Mutating a nanobody against a Nostoc tetratricopeptide repeat protein

Target, a tetratricopeptide repeat protein from Nostoc sp.: MKQKPDDVVAYVRLAKLLSDQNKTEAALALFQQALKIEPSVQIYTDLGMWLLDIQKPEEAIAAFQEALRLNPGHQNAAQAFNKLQHNSHDR

Starting nanobody, numbered sequentially along the chain: QVQLVESGGGSVQAGGSLRLSCAASGNLGKFYIMGWFRQGPGKEREGVASIIIVVIRTYYTDSVKGRFTISQDNAKNTIYLQMNSLKPEDTAMYFCAGRRNFVRTPGYEFTPSYWGRGTQVTVSS

A model of the two together, with the target as the first chain:
């Protein structure tokens, strides 16, 4: 039986609440559960934005790359990715 | 300090399956990428499969695609390699490996910072 899309949204909402409580590892686990249910552009973008919020820009690059792999024209992911490439070194 | 401990190796006939486990003694979430390397008799060590922990993105060398599956269980600080349809050419010492630092161009090969001691896989005809 497939889980509903509402379950995925709830996982992301709960992840952000846990992050506000400094429970970063639990928050990541919920993002990963959401990805297992629906590996979508929106979930990868939300994960990338959250990783930026917790000051993990290199991991955020990985998330935005996955979002862009699924939809190369996604504006939010492309903007975030481009900003990170300008701020990071040519490594 | 992190230690990587492999298990699940052994002997199996061609066509069989094995599941390797690699338990990290520390926090698995501290790794950016983890993976499996192998070294056959008289050969150089080569990358087999890798996974970017945060995004669950997997990579495989061509010779194992469709037969091997890498996965992770962060609650157990463990990664796995499910090996199906094994061939005698898969005979090798298999090493778990990990890297904490970012990798700009990730793939089934990467430069590890941590290595396990290895587990032997032997596939007979």

All structures and outcomes below were computed from models of the interface, and none was measured.

Round 1. V54H and R104I, compared with the starting design, produced far looser predicted binding. The binder's Val54, in CDR2, had rested against target Leu51 and Glu59 and hydrogen-bonded through its backbone to target Gln32. Arg104, in CDR3, had only grazed target Gln85 and His89. The mutant could not be placed reliably on the target, so the loss could not be traced to either mutation. The starting design remained the template, the best so far on which each round was built.

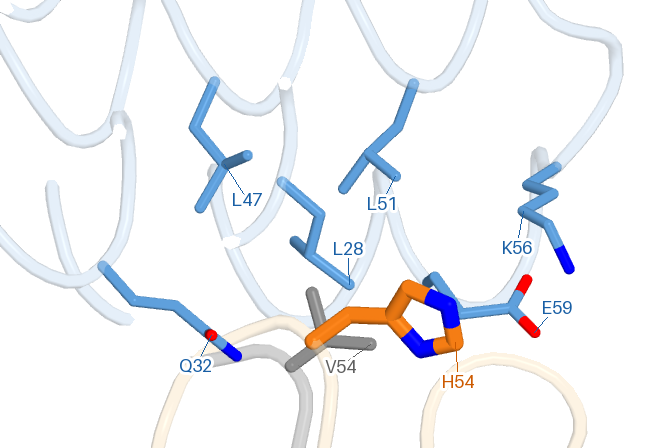
V54H near target Gln32, Leu51 and Glu59, with the old side chain gray, the new one orange and target residues blue. Only one of the repeated predictions is pictured each time, with dashes for its possible hydrogen bonds; the text counts only contacts that most of the models share.

Round 2. Predicted binding after Y32F and V55T was better than that of the template. In CDR1, the binder's Tyr32 had brushed target Glu58, Glu59 and Ala62, whereas Phe32 settled against Ala62. In CDR2, Thr55 kept the valine's contacts with target Ala62 and Ala63 but no longer lay against Glu66. Losing the tyrosine hydroxyl may have let the ring sit closer to a nonpolar patch, although neither mutation was tested alone. Both were carried forward into the new template.

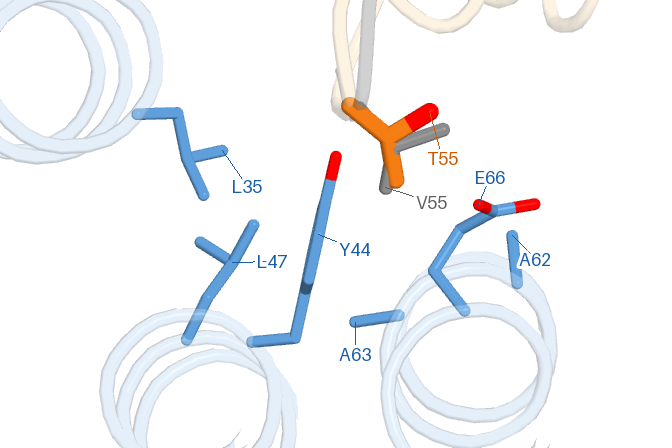
V55T beside target Ala62, Ala63 and Glu66.

Round 3. I56L with F102R appeared in the model to impair binding. Leu56, in CDR2, touched target Gln32 and Lys36 as isoleucine had. Arg102, in CDR3, kept the phenylalanine's contacts with target Glu58 and Ile61 and added a salt bridge to Glu58. Binder residues Asn27, Phe32 and Thr55 also gained contacts, but hydrogen bonds were lost from binder Val54 and framework Asn74 to target Gln32, and from the Arg104 backbone to target Gln65. Those losses may have outweighed the new charge pair.

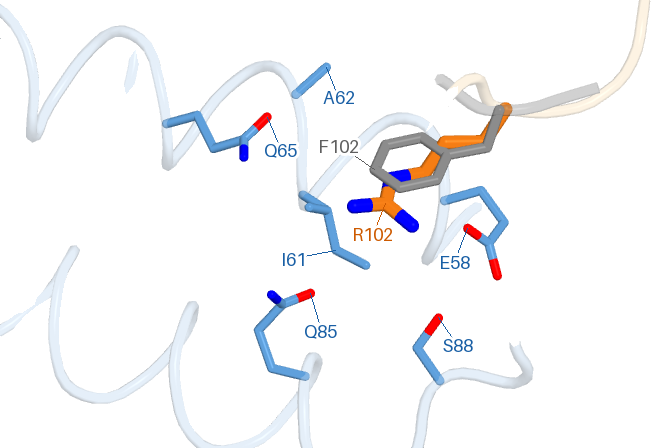
F102R with target Glu58 and Ile61.

Round 4. Introduced into the template, R57Y produced a loss in predicted binding. The binder's Arg57, in CDR2, had lain against target Glu66 and formed a salt bridge with it, despite the like charge of target Arg69 nearby. Tyr57 contacted both residues and hydrogen-bonded to Arg69, but a neutral ring could not replace the salt bridge. The attraction to Glu66 was probably worth more than relief from the repulsion.

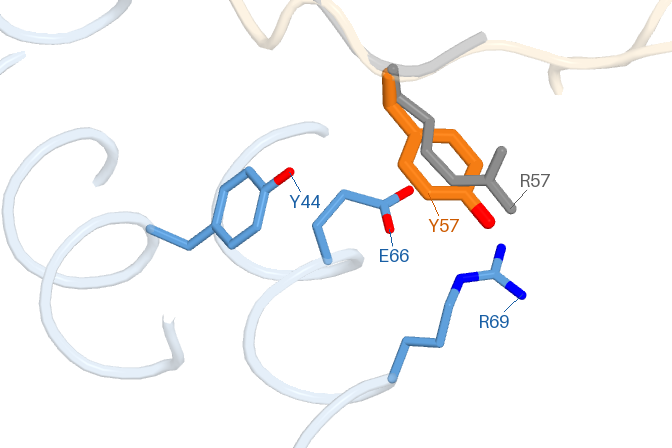
R57Y with target Glu66 and Arg69.

Round 5. I56F and R57P were evaluated together, and the result was predicted to be a far looser binder than the template. No dependable bound arrangement emerged. Phenylalanine put a bulky ring where isoleucine had met target Gln32 and Lys36, while proline removed the charge that paired with target Glu66 and restricted the backbone. Either could have disturbed CDR2.

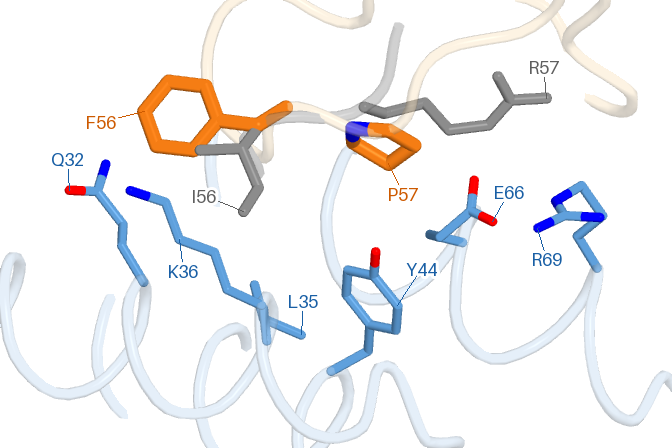
I56F and R57P near target Gln32, Lys36, Glu66 and Arg69.

Round 6. N27S and Y59G, compared with the template, gave looser predicted binding. In CDR1, Ser27 skimmed target Glu25 just as asparagine had. In CDR2, Gly59 lost the tyrosine's faint contact with target Glu66, and elsewhere the backbone hydrogen bond from binder Arg104 to target Gln65 disappeared. Exchanging a large ring for flexible glycine may have left the loops less well supported, but the two mutations were not separated.

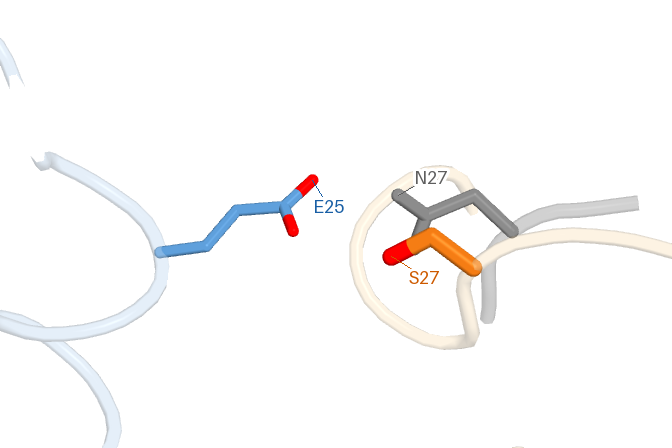
N27S near target Glu25.

Round 7. Modelled binding after P106E and S113D, both in CDR3, was worse than that of the template. Pro106 had lightly touched target Gln65, Glu106 made no lasting contact, and position 113 stayed clear of the target with either residue. The Arg104 backbone again lost its bond to Gln65. Neither new acid found a partner, and removing the proline may have loosened the loop.

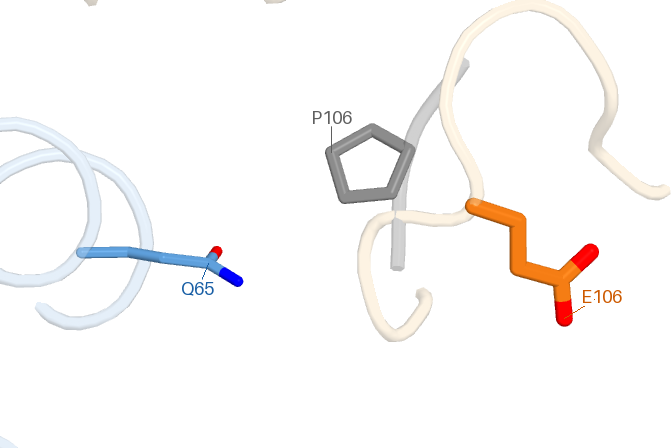
P106E near target Gln65.

Round 8. R104I alone appeared to weaken predicted binding. Ile104 kept the backbone hydrogen bond to target Gln65, and binder Val54 even gained a contact with target Leu47, so these contacts did not explain the loss. One possibility was that a long, polar side chain suited the surroundings of target Gln85 better than a short, nonpolar one.

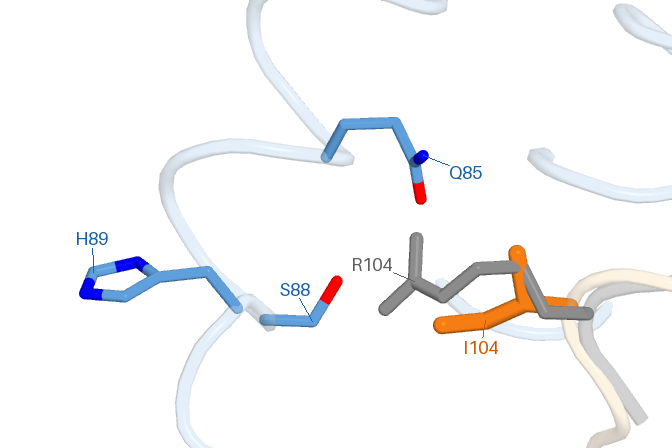
R104I near target Gln85, Ser88 and His89.

Round 9. Placed in the template, I56E produced a large loss in predicted binding. Glutamate might have been expected to pair with target Lys36, but it lost that contact altogether and touched only Gln32. The binder's Arg104 also lost its bond to target Gln65, and added contacts from Asn27, Phe32 and Thr55 did not compensate. This suggested that the isoleucine was useful for covering the hydrocarbon stem of the lysine, a job that suited a charged group poorly.

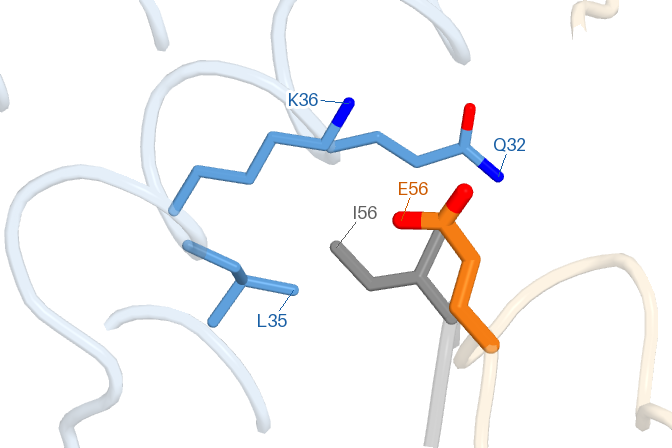
I56E with target Gln32, Leu35 and Lys36.

Round 10. I56D and R104Q were evaluated next, and the resulting binder was predicted to hold the target far more loosely than the template did. The model found no trustworthy placement, so no new contacts could be read. A second acid at position 56 faring badly agreed with round 9, though the removal of the binder's Arg104 could also have contributed.

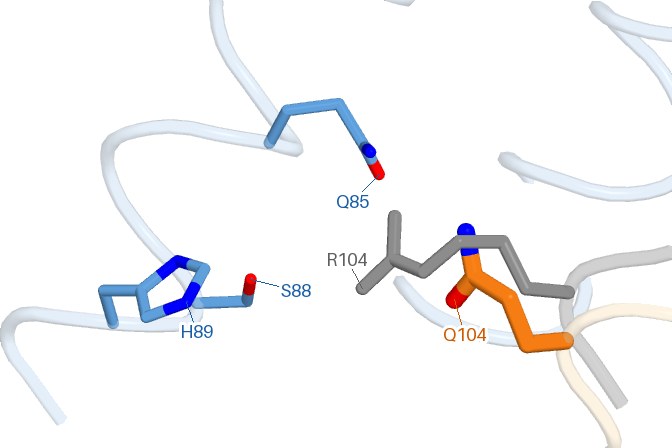
R104Q near target Gln85, Ser88 and His89.

Round 11. G29T, compared with the template, produced tighter predicted binding. The binder's Gly29, in CDR1, had made no stable contact, whereas Thr29 just reached target Leu28. So light a touch hardly explained the gain alone. Threonine may have offered a little nonpolar surface to the leucine while also making the loop less flexible. G29T joined Y32F and V55T in the template.

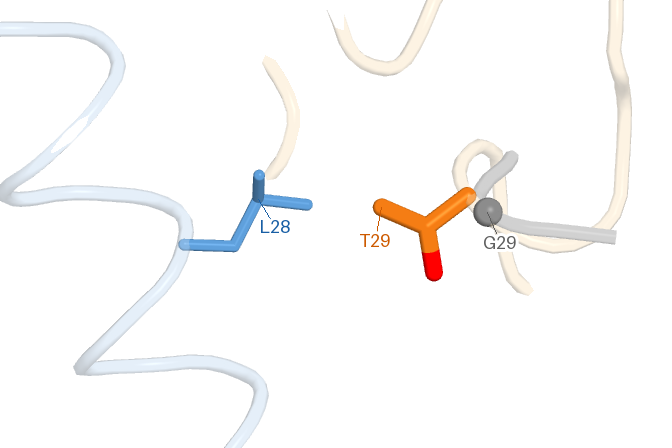
G29T beside target Leu28.

Round 12. Predicted binding after R57Y, now tried on the updated template, was far worse than without it. Tyr57 again lay against target Glu66 and Arg69 with no salt bridge, and this time it made no hydrogen bond to Arg69 either. That missing bond may have accounted for the larger loss than in round 4.

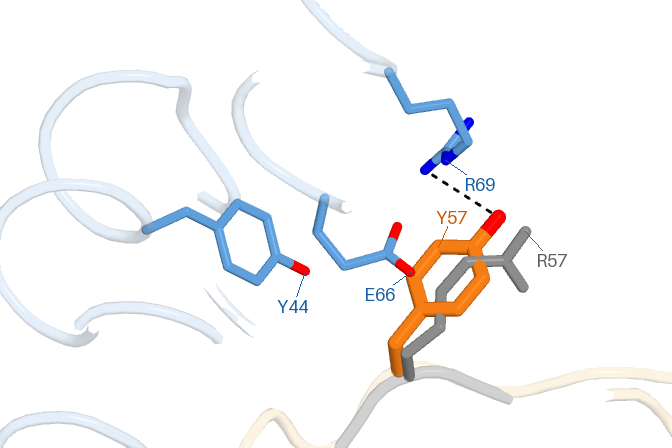
R57Y beside target Glu66 and Arg69.

Round 13. I56L with F102R, also repeated on this template, appeared in the model to impair binding. Leu56 kept the contacts with target Gln32 and Lys36, Arg102 again formed a salt bridge with target Glu58, and binder Thr29 pressed more closely on target Leu28. The hydrogen bonds to Gln32 survived this time, so their loss could not be the whole explanation for this pair. The setback shared with round 3 was the broken bond between the Arg104 backbone and target Gln65.

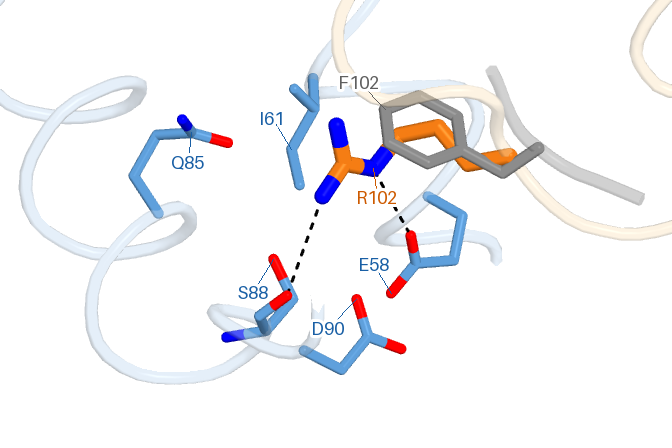
F102R beside target Glu58 and Ile61.

Round 14. Introduced together, R57Y and F102K produced a large loss in predicted binding, and the complex could not be modelled with confidence. The pair removed the arginine that bridged to target Glu66 and the ring that lay on target Glu58 and Ile61. Because R57Y alone had already been very costly on this template, little could be learned about the lysine.

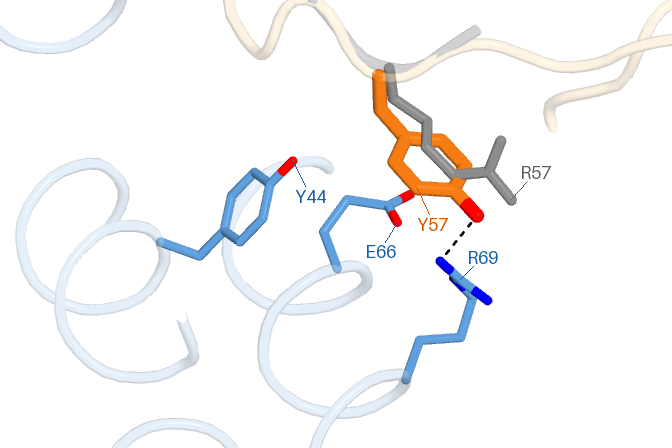
R57Y near target Tyr44, Glu66 and Arg69.

Round 15. V54H and T55L were evaluated, and the result was predicted to bind about as tightly as the template. His54 kept the backbone bond to target Gln32 and the contact with Glu59, but exchanged target Leu51 for Leu28. Leu55 retained target Ala62 and Ala63 and reached further, to Tyr44 and Leu47, while binder Phe32 gained target Glu59. The mutations may have offset each other, or both may have been neutral. Histidine could evidently be accommodated in this setting, despite round 1, but the template stayed unchanged.

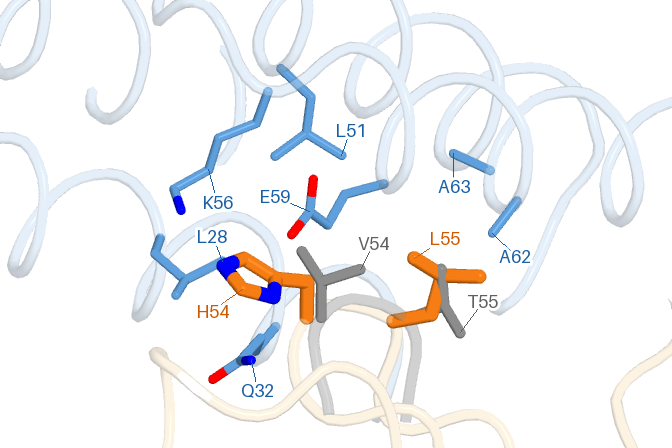
T55L and V54H with target Leu28, Gln32, Glu59, Ala62 and Ala63.

Round 16. R57H and F102Y, compared with the template, gave far looser predicted binding. His57 still touched target Glu66, but with a hydrogen bond in place of the salt bridge. Tyr102 lay on target Glu58 and Ile61 as phenylalanine had. The lost charge pair was the likelier cause, given the tyrosine results at position 57, although a cost from the added hydroxyl at position 102 could not be excluded.

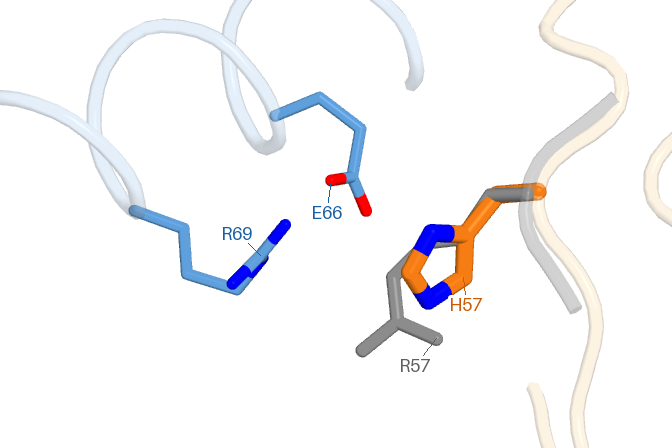
R57H with target Glu66 and Arg69.

Round 17. Computed binding after P106E alone was worse than that of the template. As in round 7, Glu106 gave up the proline's light touch on target Gln65 and the Arg104 backbone lost its bond to that residue. Closer contact between binder Thr29 and target Leu28 did not make up for this. S113D was therefore not needed for the loss, and the rigid proline probably helped position the backbone of CDR3.

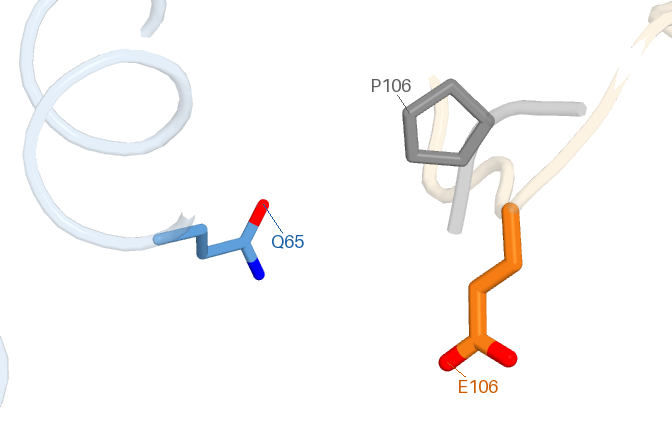
P106E beside target Gln65.

The best design was the template from round 11, carrying G29T, Y32F and V55T. It was predicted to bind far better than the starting design, with moderate confidence in the modelled interface.

Final sequence: QVQLVESGGGSVQAGGSLRLSCAASGNLTKFFIMGWFRQGPGKEREGVASIIIVTIRTYYTDSVKGRFTISQDNAKNTIYLQMNSLKPEDTAMYFCAGRRNFVRTPGYEFTPSYWGRGTQVTVSS

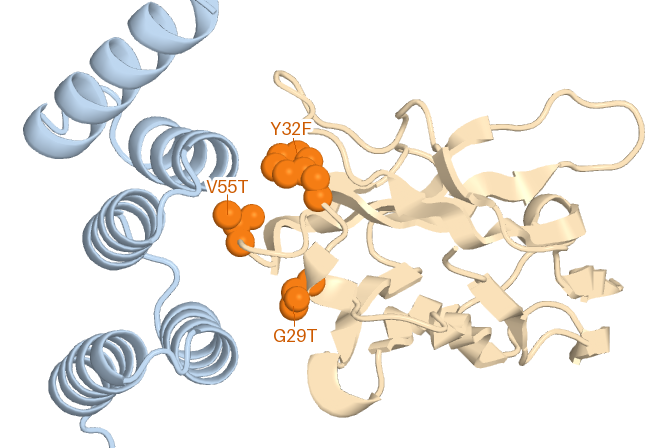
The whole final complex, with the target pale blue, the binder pale orange and the side chains that differ from the start as orange spheres.

On this helical target, the predictions favored an interface carried mainly by CDR2. The backbones of binder Ile53 and Val54, together with framework Asn74, hydrogen-bonded to target Gln32. The clearest side-chain preferences were for nonpolar isoleucine at position 56, against target Gln32 and Lys36, and positively charged arginine at position 57, paired with target Glu66. Positions 54 and 55 seemed more tolerant: compact valine and threonine served against target Leu51, Glu59, Ala62 and Ala63, and a larger pair did about as well.

Around that core, the predictions favored threonine at binder position 29, near target Leu28, and phenylalanine at position 32, on target Ala62, though the latter was only tested together with Thr55. In CDR3 they favored keeping Phe102 on target Glu58 and Ile61, with the caveat that it was never changed alone. They also favored Arg104, which in the final model hydrogen-bonded to target Gln85 and through its backbone to Gln65, and Pro106 as its likely support.

The predictions argued against acids at binder positions 56 and 106, any replacement tried for Arg57, isoleucine at position 104, and changes that cost the backbone bond to target Gln65. Extra contacts, even a new salt bridge, did not improve predicted binding when these existing interactions were lost.